Designing a nanobody against a polymerase beta nucleotidyltransferase domain-containing protein

The target, from Bacteroidales: MYGLSDTVITDICSVFRSFPNIDKVLIFGSRAKGTYSEGSDIDLAAVGENITFNQLMDINIQIEDLGLLYKVDVVDYNKNVGTPIGEHIDRVGLLFYEKQ

The starting nanobody, numbered sequentially along its chain: QVQLQESGGGLVQAGGSLRLSCTASGRTFSIRLMGWFRQAPGKDREFVAAILWSRGTTDNAGSVKGRFTISRDNAKNTVYLQMNSLKPEDTAVYYCAAYARSGRGTGIKYDYWGQGTQVTVSS

Modelled complex:
């Protein structure tokens, strides 16, 4: 899905499960549009209440510790509403993770 | 473990620029995040900017957004703070800090601190 193995998706989702204020995560960029190449980045937008800078950096560090072969970028959706990035997410974003 | 050395502070006129440097030594492979903090006389230490070491993602405090830029040179184990359009209220001791723990999911707590470098902005 999105050109990613189930293992890659599961590992990334496990990081988000440790942050209960994150309700869902959207994938955007080339992998959501279907225009990706083999080495394309994984662009993610976290949707949740009161996501702090420290929390966002902690998420990025935990994903880095997974040792994936992909560059994964996680942004705060709410901070990007009404910007070009936010409009892109609104247009092409697909569900990647949802809190249970 | 990790030692941090700041440099580049000094006296500058309002509207001027300075570039601070912070060089890390020791177990630098463990560094995940580096940042700058500052403390003015009689005030609490405040966050200025941080950079994610592996990817270069940055954030700045609102009070310096658009004026200060954090960057890094991984080959030199150095982070920089480019300070433009300096104001007298930017006068402070600037501290470099590093986070070197594996991710926990409970927040970032900086483990290592430099001794600080004085920046004085005259009107």
């Amino acid at each position: 899905m999105y050109g990613l193995s189930d293992t890659v998706i599961t590992d990334i989702c496990s990081v988000f499960r440790s942050f209960p204020n994150i309700d869902k995560v959207l994938i955007f960029g080339s992998r959501a549009k279907g225009t990706y190449s083999e080495g394309s980045d994984i662009d993610l937008a976290a949707v949740g209440e009161n996501i702090t800078f420290n929390q966002l950096m902690d998420i990025n560090i935990q994903i880095e510790d997974l040792g994936l072969l992909y560059k994964v970028d996680v942004v705060d959706y709410n901070k990007n509403v009404g910007t070009p990035i936010g409009e892109h997410i609104d247009r092409v974003g697909l569900l990647f993770y949802e809190k249970q | 473990q990790v030692q941090l050395q700041e440099s580049g502070g000094g006296l500058v006129q309002a509207g001027g620029s300075l570039r601070l440097s912070c060089t890390a030594s020791g177990r630098t492979f463990s560094i995940r995040l580096m940042g700058w903090f500052r403390q003015a006389p009689g005030k609490d230490r405040e966050f200025v900017a941080a950079i994610l070491w592996s990817r270069g993602t940055t954030d700045n405090a609102g009070s310096v957004k658009g004026r200060f830029t954090i960057s890094r040179d991984n080959a030199k184990n150095t982070v920089y703070l480019q300070m433009n359009s300096l104001k007298p209220e930017d006068t402070a001791v600037y501290y470099c800090a590093a986070y070197a723990r594996s991710g926990r999911g409970t927040g970032i707590k900086y483990d290592y601190w430099g001794q600080g470098t004085q920046v004085t902005v005259s009107s």

All structures and binding effects here are computed, and would need confirming by experiment.

Is G107A, in the nanobody's CDR3, predicted to enhance binding, harm it or leave it unchanged? It harms it. Neither this design nor the starting one settles into a reliable pose, so no contact explains the cost of the added methyl group. The starting sequence remains the template for further edits.

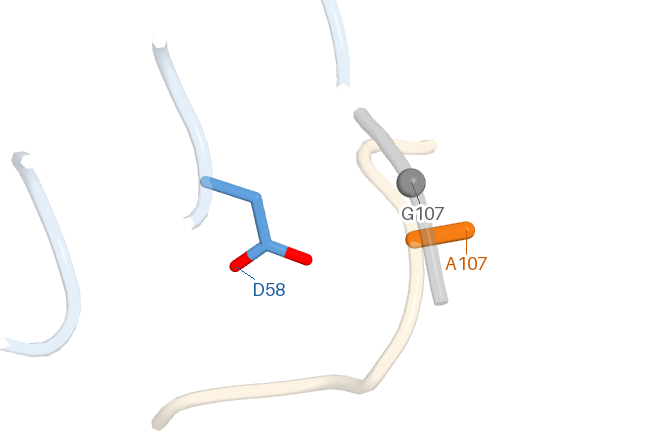
G107A beside target Asp58, with the old side chain in gray, the new one in orange and the target in blue. These views use one predicted model apiece and draw its polar contacts as dashes; some don't hold up in repeat predictions, and the text doesn't count them.

Do L52M and D59Y in CDR2, with G105Q and G107R in CDR3, make a better predicted binder than the template? No, a poorer one. The binding position stays uncertain, and no single edit can be blamed.

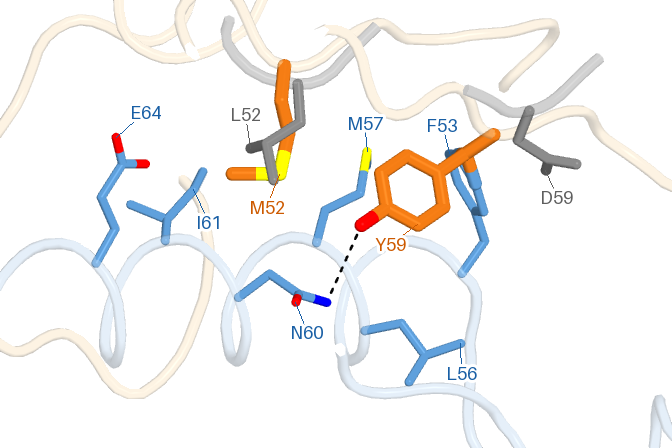
L52M and D59Y with target Phe53, Met57, Asn60 and Ile61.

True or false: I108L, in CDR3, weakens predicted binding? False; it is roughly equal. The edit moves a branch on a hydrophobic side chain without changing its size. The pose is still unresolved, and the template keeps Ile108.

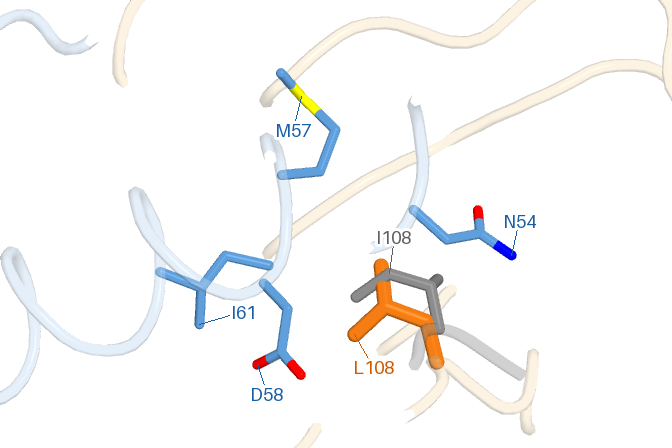
I108L with target Asn54, Met57, Asp58 and Ile61.

How do R32N in CDR1, R55Y in CDR2, and R104N and I108H in CDR3 affect predicted affinity? They lower it. The design sheds three positive charges and a hydrophobic side chain, but without a dependable pose the cause is unclear.

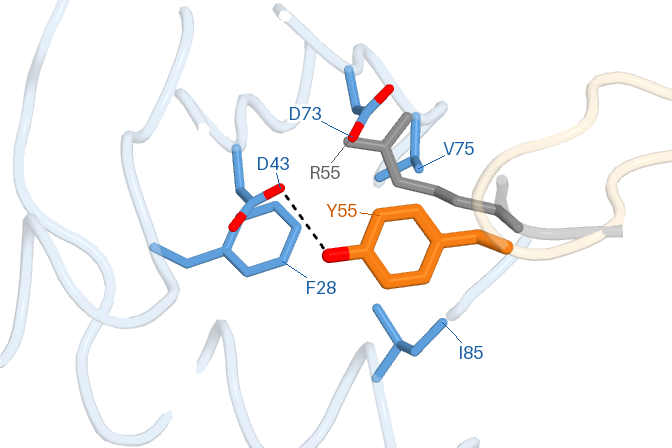
R55Y with target Phe28, Asp43, Asp73 and Val75, the old binder laid onto the new pose.

Would Y99D, in CDR3, be expected to improve on the template? No, it does worse. An aromatic ring gives way to a short acid, and again there are no trustworthy contacts to compare.

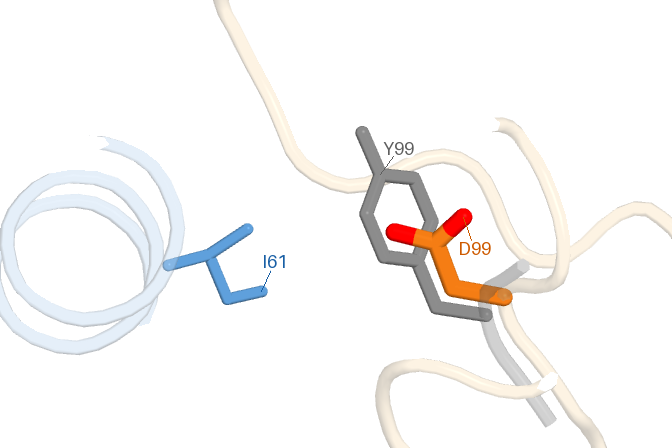
Y99D beside target Ile61.

True or false: the R55L design is predicted to bind less tightly than the template? False; it binds more tightly. A well-defined pose appears, with Leu55 in CDR2 resting against target Lys71. Leucine may suit the hydrocarbon stem of that lysine, whose positive tip could repel an arginine. This design becomes the template.

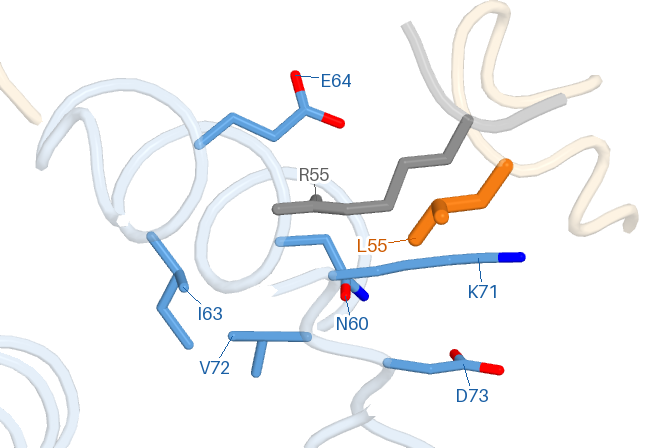
R55L with target Asn60, Glu64, Lys71 and Asp73.

Is D59E enhancing, neutral or detrimental in the model? Strongly detrimental. The nanobody's Asp59 lies against target Phe53 and forms a salt bridge with target Lys79. Glutamate keeps the charge and adds just one carbon, yet the pose becomes unreliable. The extra reach may fit poorly in this particular template.

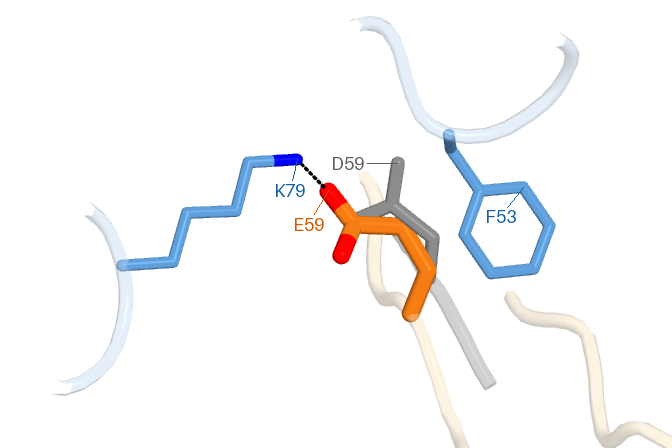
D59E with target Phe53 and Lys79.

Does R32P give a better predicted binder? No, a far poorer one, with no clear pose. In the template, Arg32 forms salt bridges with Glu64 and Asp65 on a target helix, packs against target Ile61 and hydrogen-bonds to its backbone. Proline has neither the charge nor the reach for this, which probably explains the loss.

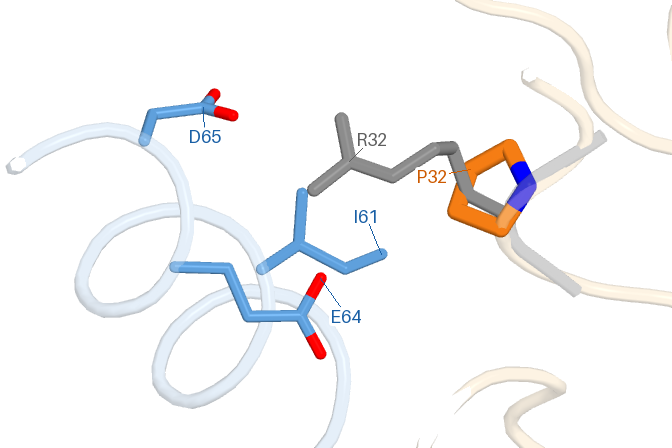
R32P with target Ile61, Glu64 and Asp65, the variant laid onto the template's pose.

True or false: combining R32F, I51M, T58H and Y110L loosens predicted binding? True, by a wide margin, and the pose is lost. On the nanobody, Ile51 has no lasting contact, while Thr58 and Tyr110 only graze target Phe53 and Asn54, respectively. Arg32 is the natural suspect, since phenylalanine cannot pair with acids, though the edits are not separated.

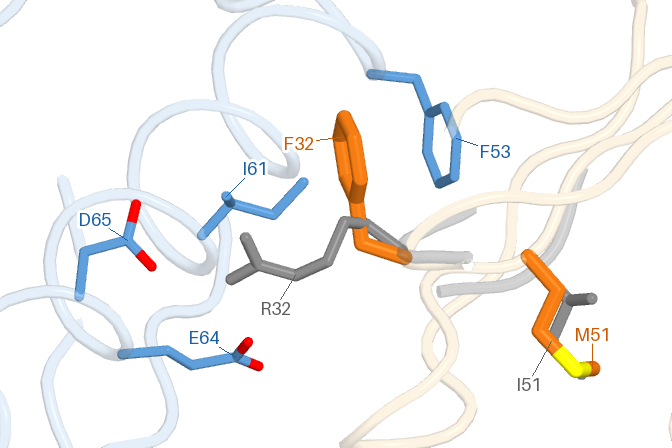
R32F and I51M with target Phe53, Ile61, Glu64 and Asp65, the variant laid onto the template's pose.

What is the predicted effect of R32Q, L52I, L55E and G107P? It is very harmful, leaving no dependable pose. Neutral glutamine cannot make the salt bridges of Arg32. Isoleucine reshapes Leu52, which nestles among target Met57, Asn60 and Ile61. Glutamate replaces the leucine against target Lys71, and proline stiffens the loop where Gly107 brushes target Asp58. Any of these could contribute.

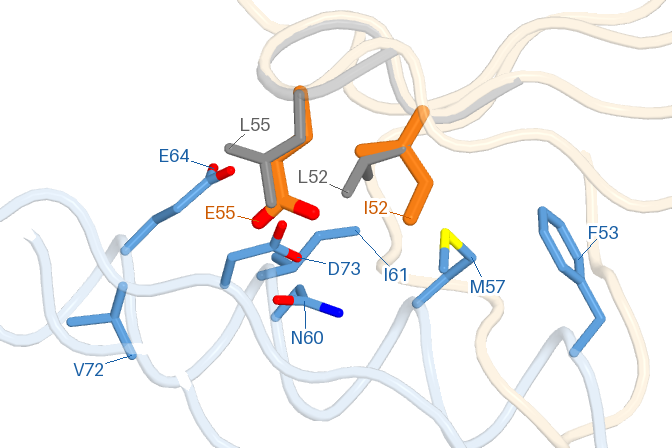
L52I and L55E with target Met57, Asn60, Ile61 and Asp73, the variant laid onto the template's pose.

Is a design with L52Y, T58R, D59E and G107V expected to beat the template? No, it falls far short, and its placement is uncertain. All four side chains grow, and tyrosine may crowd the patch around target Met57 and Ile61. But D59E already harms this template alone, so the result says little about the other three.

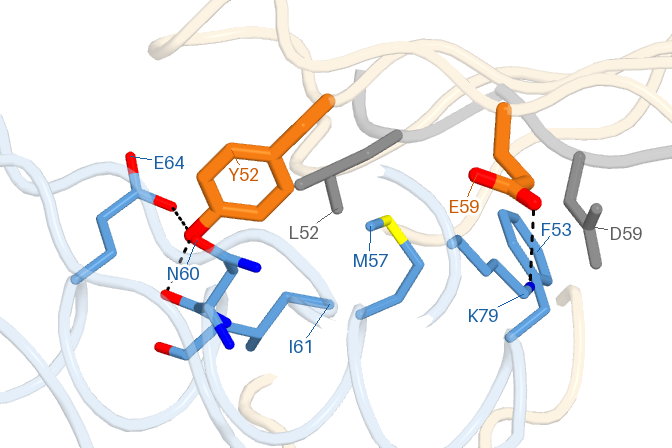
L52Y and D59E with target Phe53, Met57, Ile61 and Lys79.

True or false: L55R, S102G, G105S and Y110W together reduce predicted affinity? True, and sharply. The nanobody's Ser102, Gly105 and Tyr110 contact the target lightly at most. Restoring Arg55 undoes the edit that produced a defined pose, and that pose disappears, so the reversal is a likely cause.

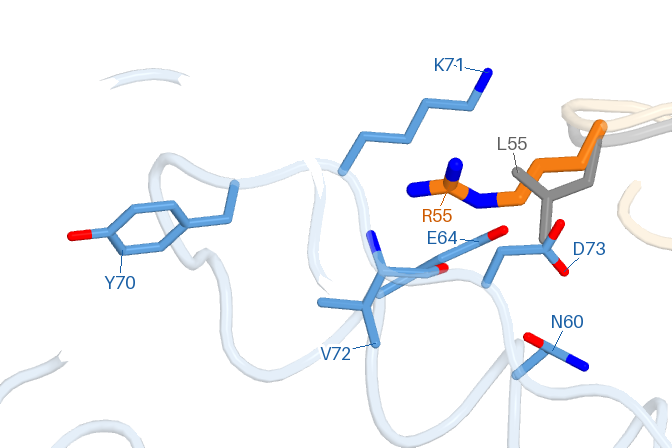
L55R with target Asn60, Glu64, Lys71 and Asp73, the variant laid onto the template's pose.

Does G105F help, hurt or make no difference to modelled binding? It hurts greatly, and the pose no longer holds. Gly105 only skims target Asp58 and Gln62. There may be no room for a ring, or CDR3 may need a backbone shape that glycine adopts more easily.

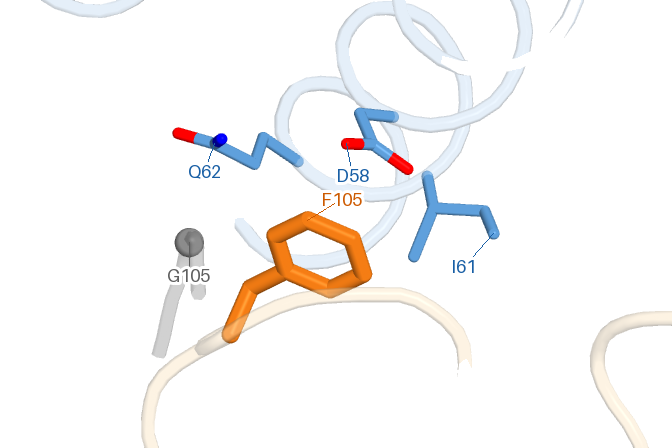
G105F with target Asp58, Ile61 and Gln62.

Do I51R, L52A, L55V and R101N yield a stronger predicted binder? No, a much weaker one, without a settled pose. The nanobody's Ile51 and Arg101 have no regular partners on the target, but both leucines do. Shortening them plausibly removes packing against target Met57, Asn60, Ile61 and Lys71, although burying a charge at position 51 could also disturb the fold.

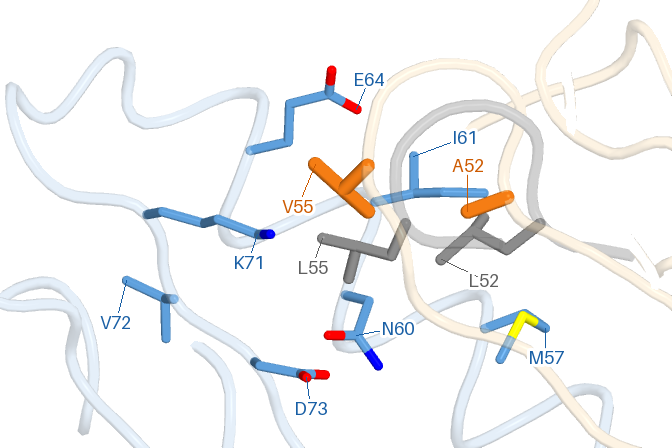
L52A and L55V with target Met57, Asn60, Ile61 and Lys71.

True or false: F29S, D59E, Y99H and G103P together weaken predicted binding? False; it becomes far tighter, and this design is the new template. Positions 29 and 103 make no sustained contact before or after. Glu59 still lies against target Phe53 but lacks the salt bridge to Lys79, and His99 only grazes target Ile61, where Tyr99 packed against it.

Elsewhere, the nanobody's Arg104 gains hydrogen bonds to target Ser14 and packs against Val15, while Arg32 loses its bridge to target Glu64 and Ile108 loses contact with target Asn54. These shifts do not clearly explain so large a gain. Proline might steady CDR3, but no edit can be credited alone. D59E, so damaging by itself, is evidently tolerated in this company.

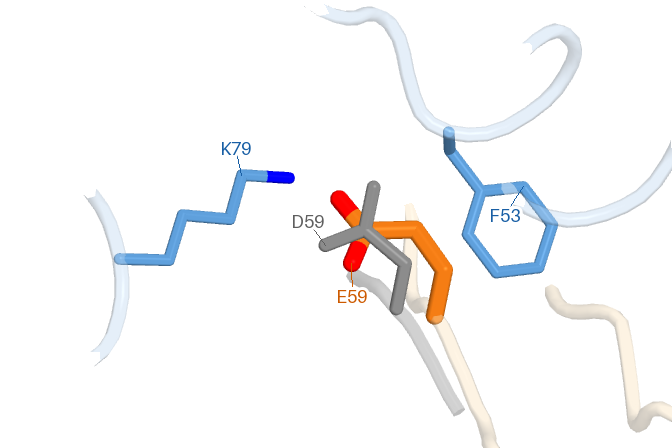
D59E with target Phe53 and Lys79.

Is W53L, in CDR2, favorable, neutral or unfavorable for predicted affinity? Favorable, and it joins the template. Neither tryptophan nor leucine contacts the target consistently here, so the effect is probably indirect, perhaps letting neighboring loops settle. Arg32 regains its salt bridge to target Glu64 and Ile108 again meets target Asn54, while Arg104 loses a hydrogen bond to target Gln62.

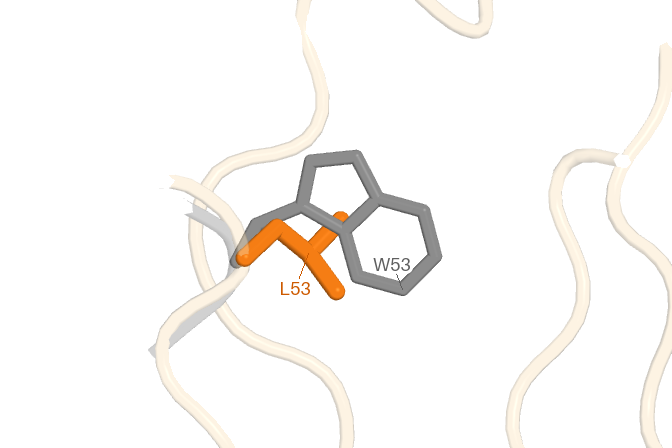
W53L, with no target residue close enough to be drawn.

Does S54I, in CDR2, make a better predicted binder than the template? No, a far poorer one. The nanobody's Ser54 hydrogen-bonds to target Glu64. Isoleucine can only lean against that residue, and the bridge from Arg32 to Glu64 vanishes too. Replacing two polar partners of an acid with a hydrophobic neighbor is the likely cost.

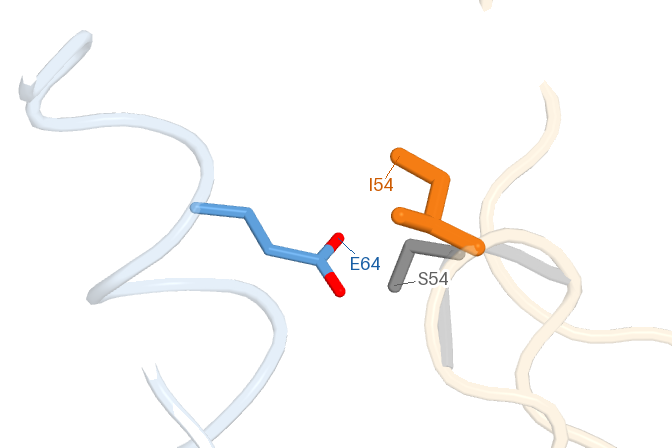
S54I beside target Glu64.

The best design overall carries F29S, W53L, R55L, D59E, Y99H and G103P. It has a confidently modelled interface and is predicted to bind far better than the start.

Its sequence: QVQLQESGGGLVQAGGSLRLSCTASGRTSSIRLMGWFRQAPGKDREFVAAILLSLGTTENAGSVKGRFTISRDNAKNTVYLQMNSLKPEDTAVYYCAAHARSPRGTGIKYDYWGQGTQVTVSS

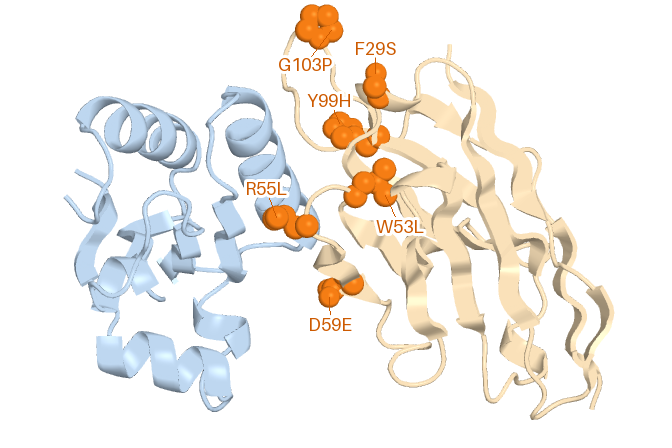
The final complex, with the target in pale blue, the nanobody in pale orange and the side chains that differ from the start as orange spheres.

The predictions favor a binder that covers the target's hydrophobic helical surface and pairs with the charges around it. Leu52 packs against target Met57, Asn60 and Ile61, with the nanobody's Leu33, Thr57 and Ile108 also meeting Met57. Ala50 and Glu59 sit against target Phe53, and in the final model Glu59 bridges to target Lys79, though the preferred length of this acid depends on the other edits.

The clearest preferences are a long, positive arginine at nanobody position 32 for target Glu64 and Asp65, a small hydrogen-bond donor at 54 for Glu64, and leucine at 55, which ends up against target Asn60, Lys71 and Asp73. The predictions argue against removing Arg32, putting a hydrophobe at 54, restoring arginine at 55 or adding a bulky ring at 105. They also favor leucine over tryptophan at 53, a position that matters without a steady contact of its own.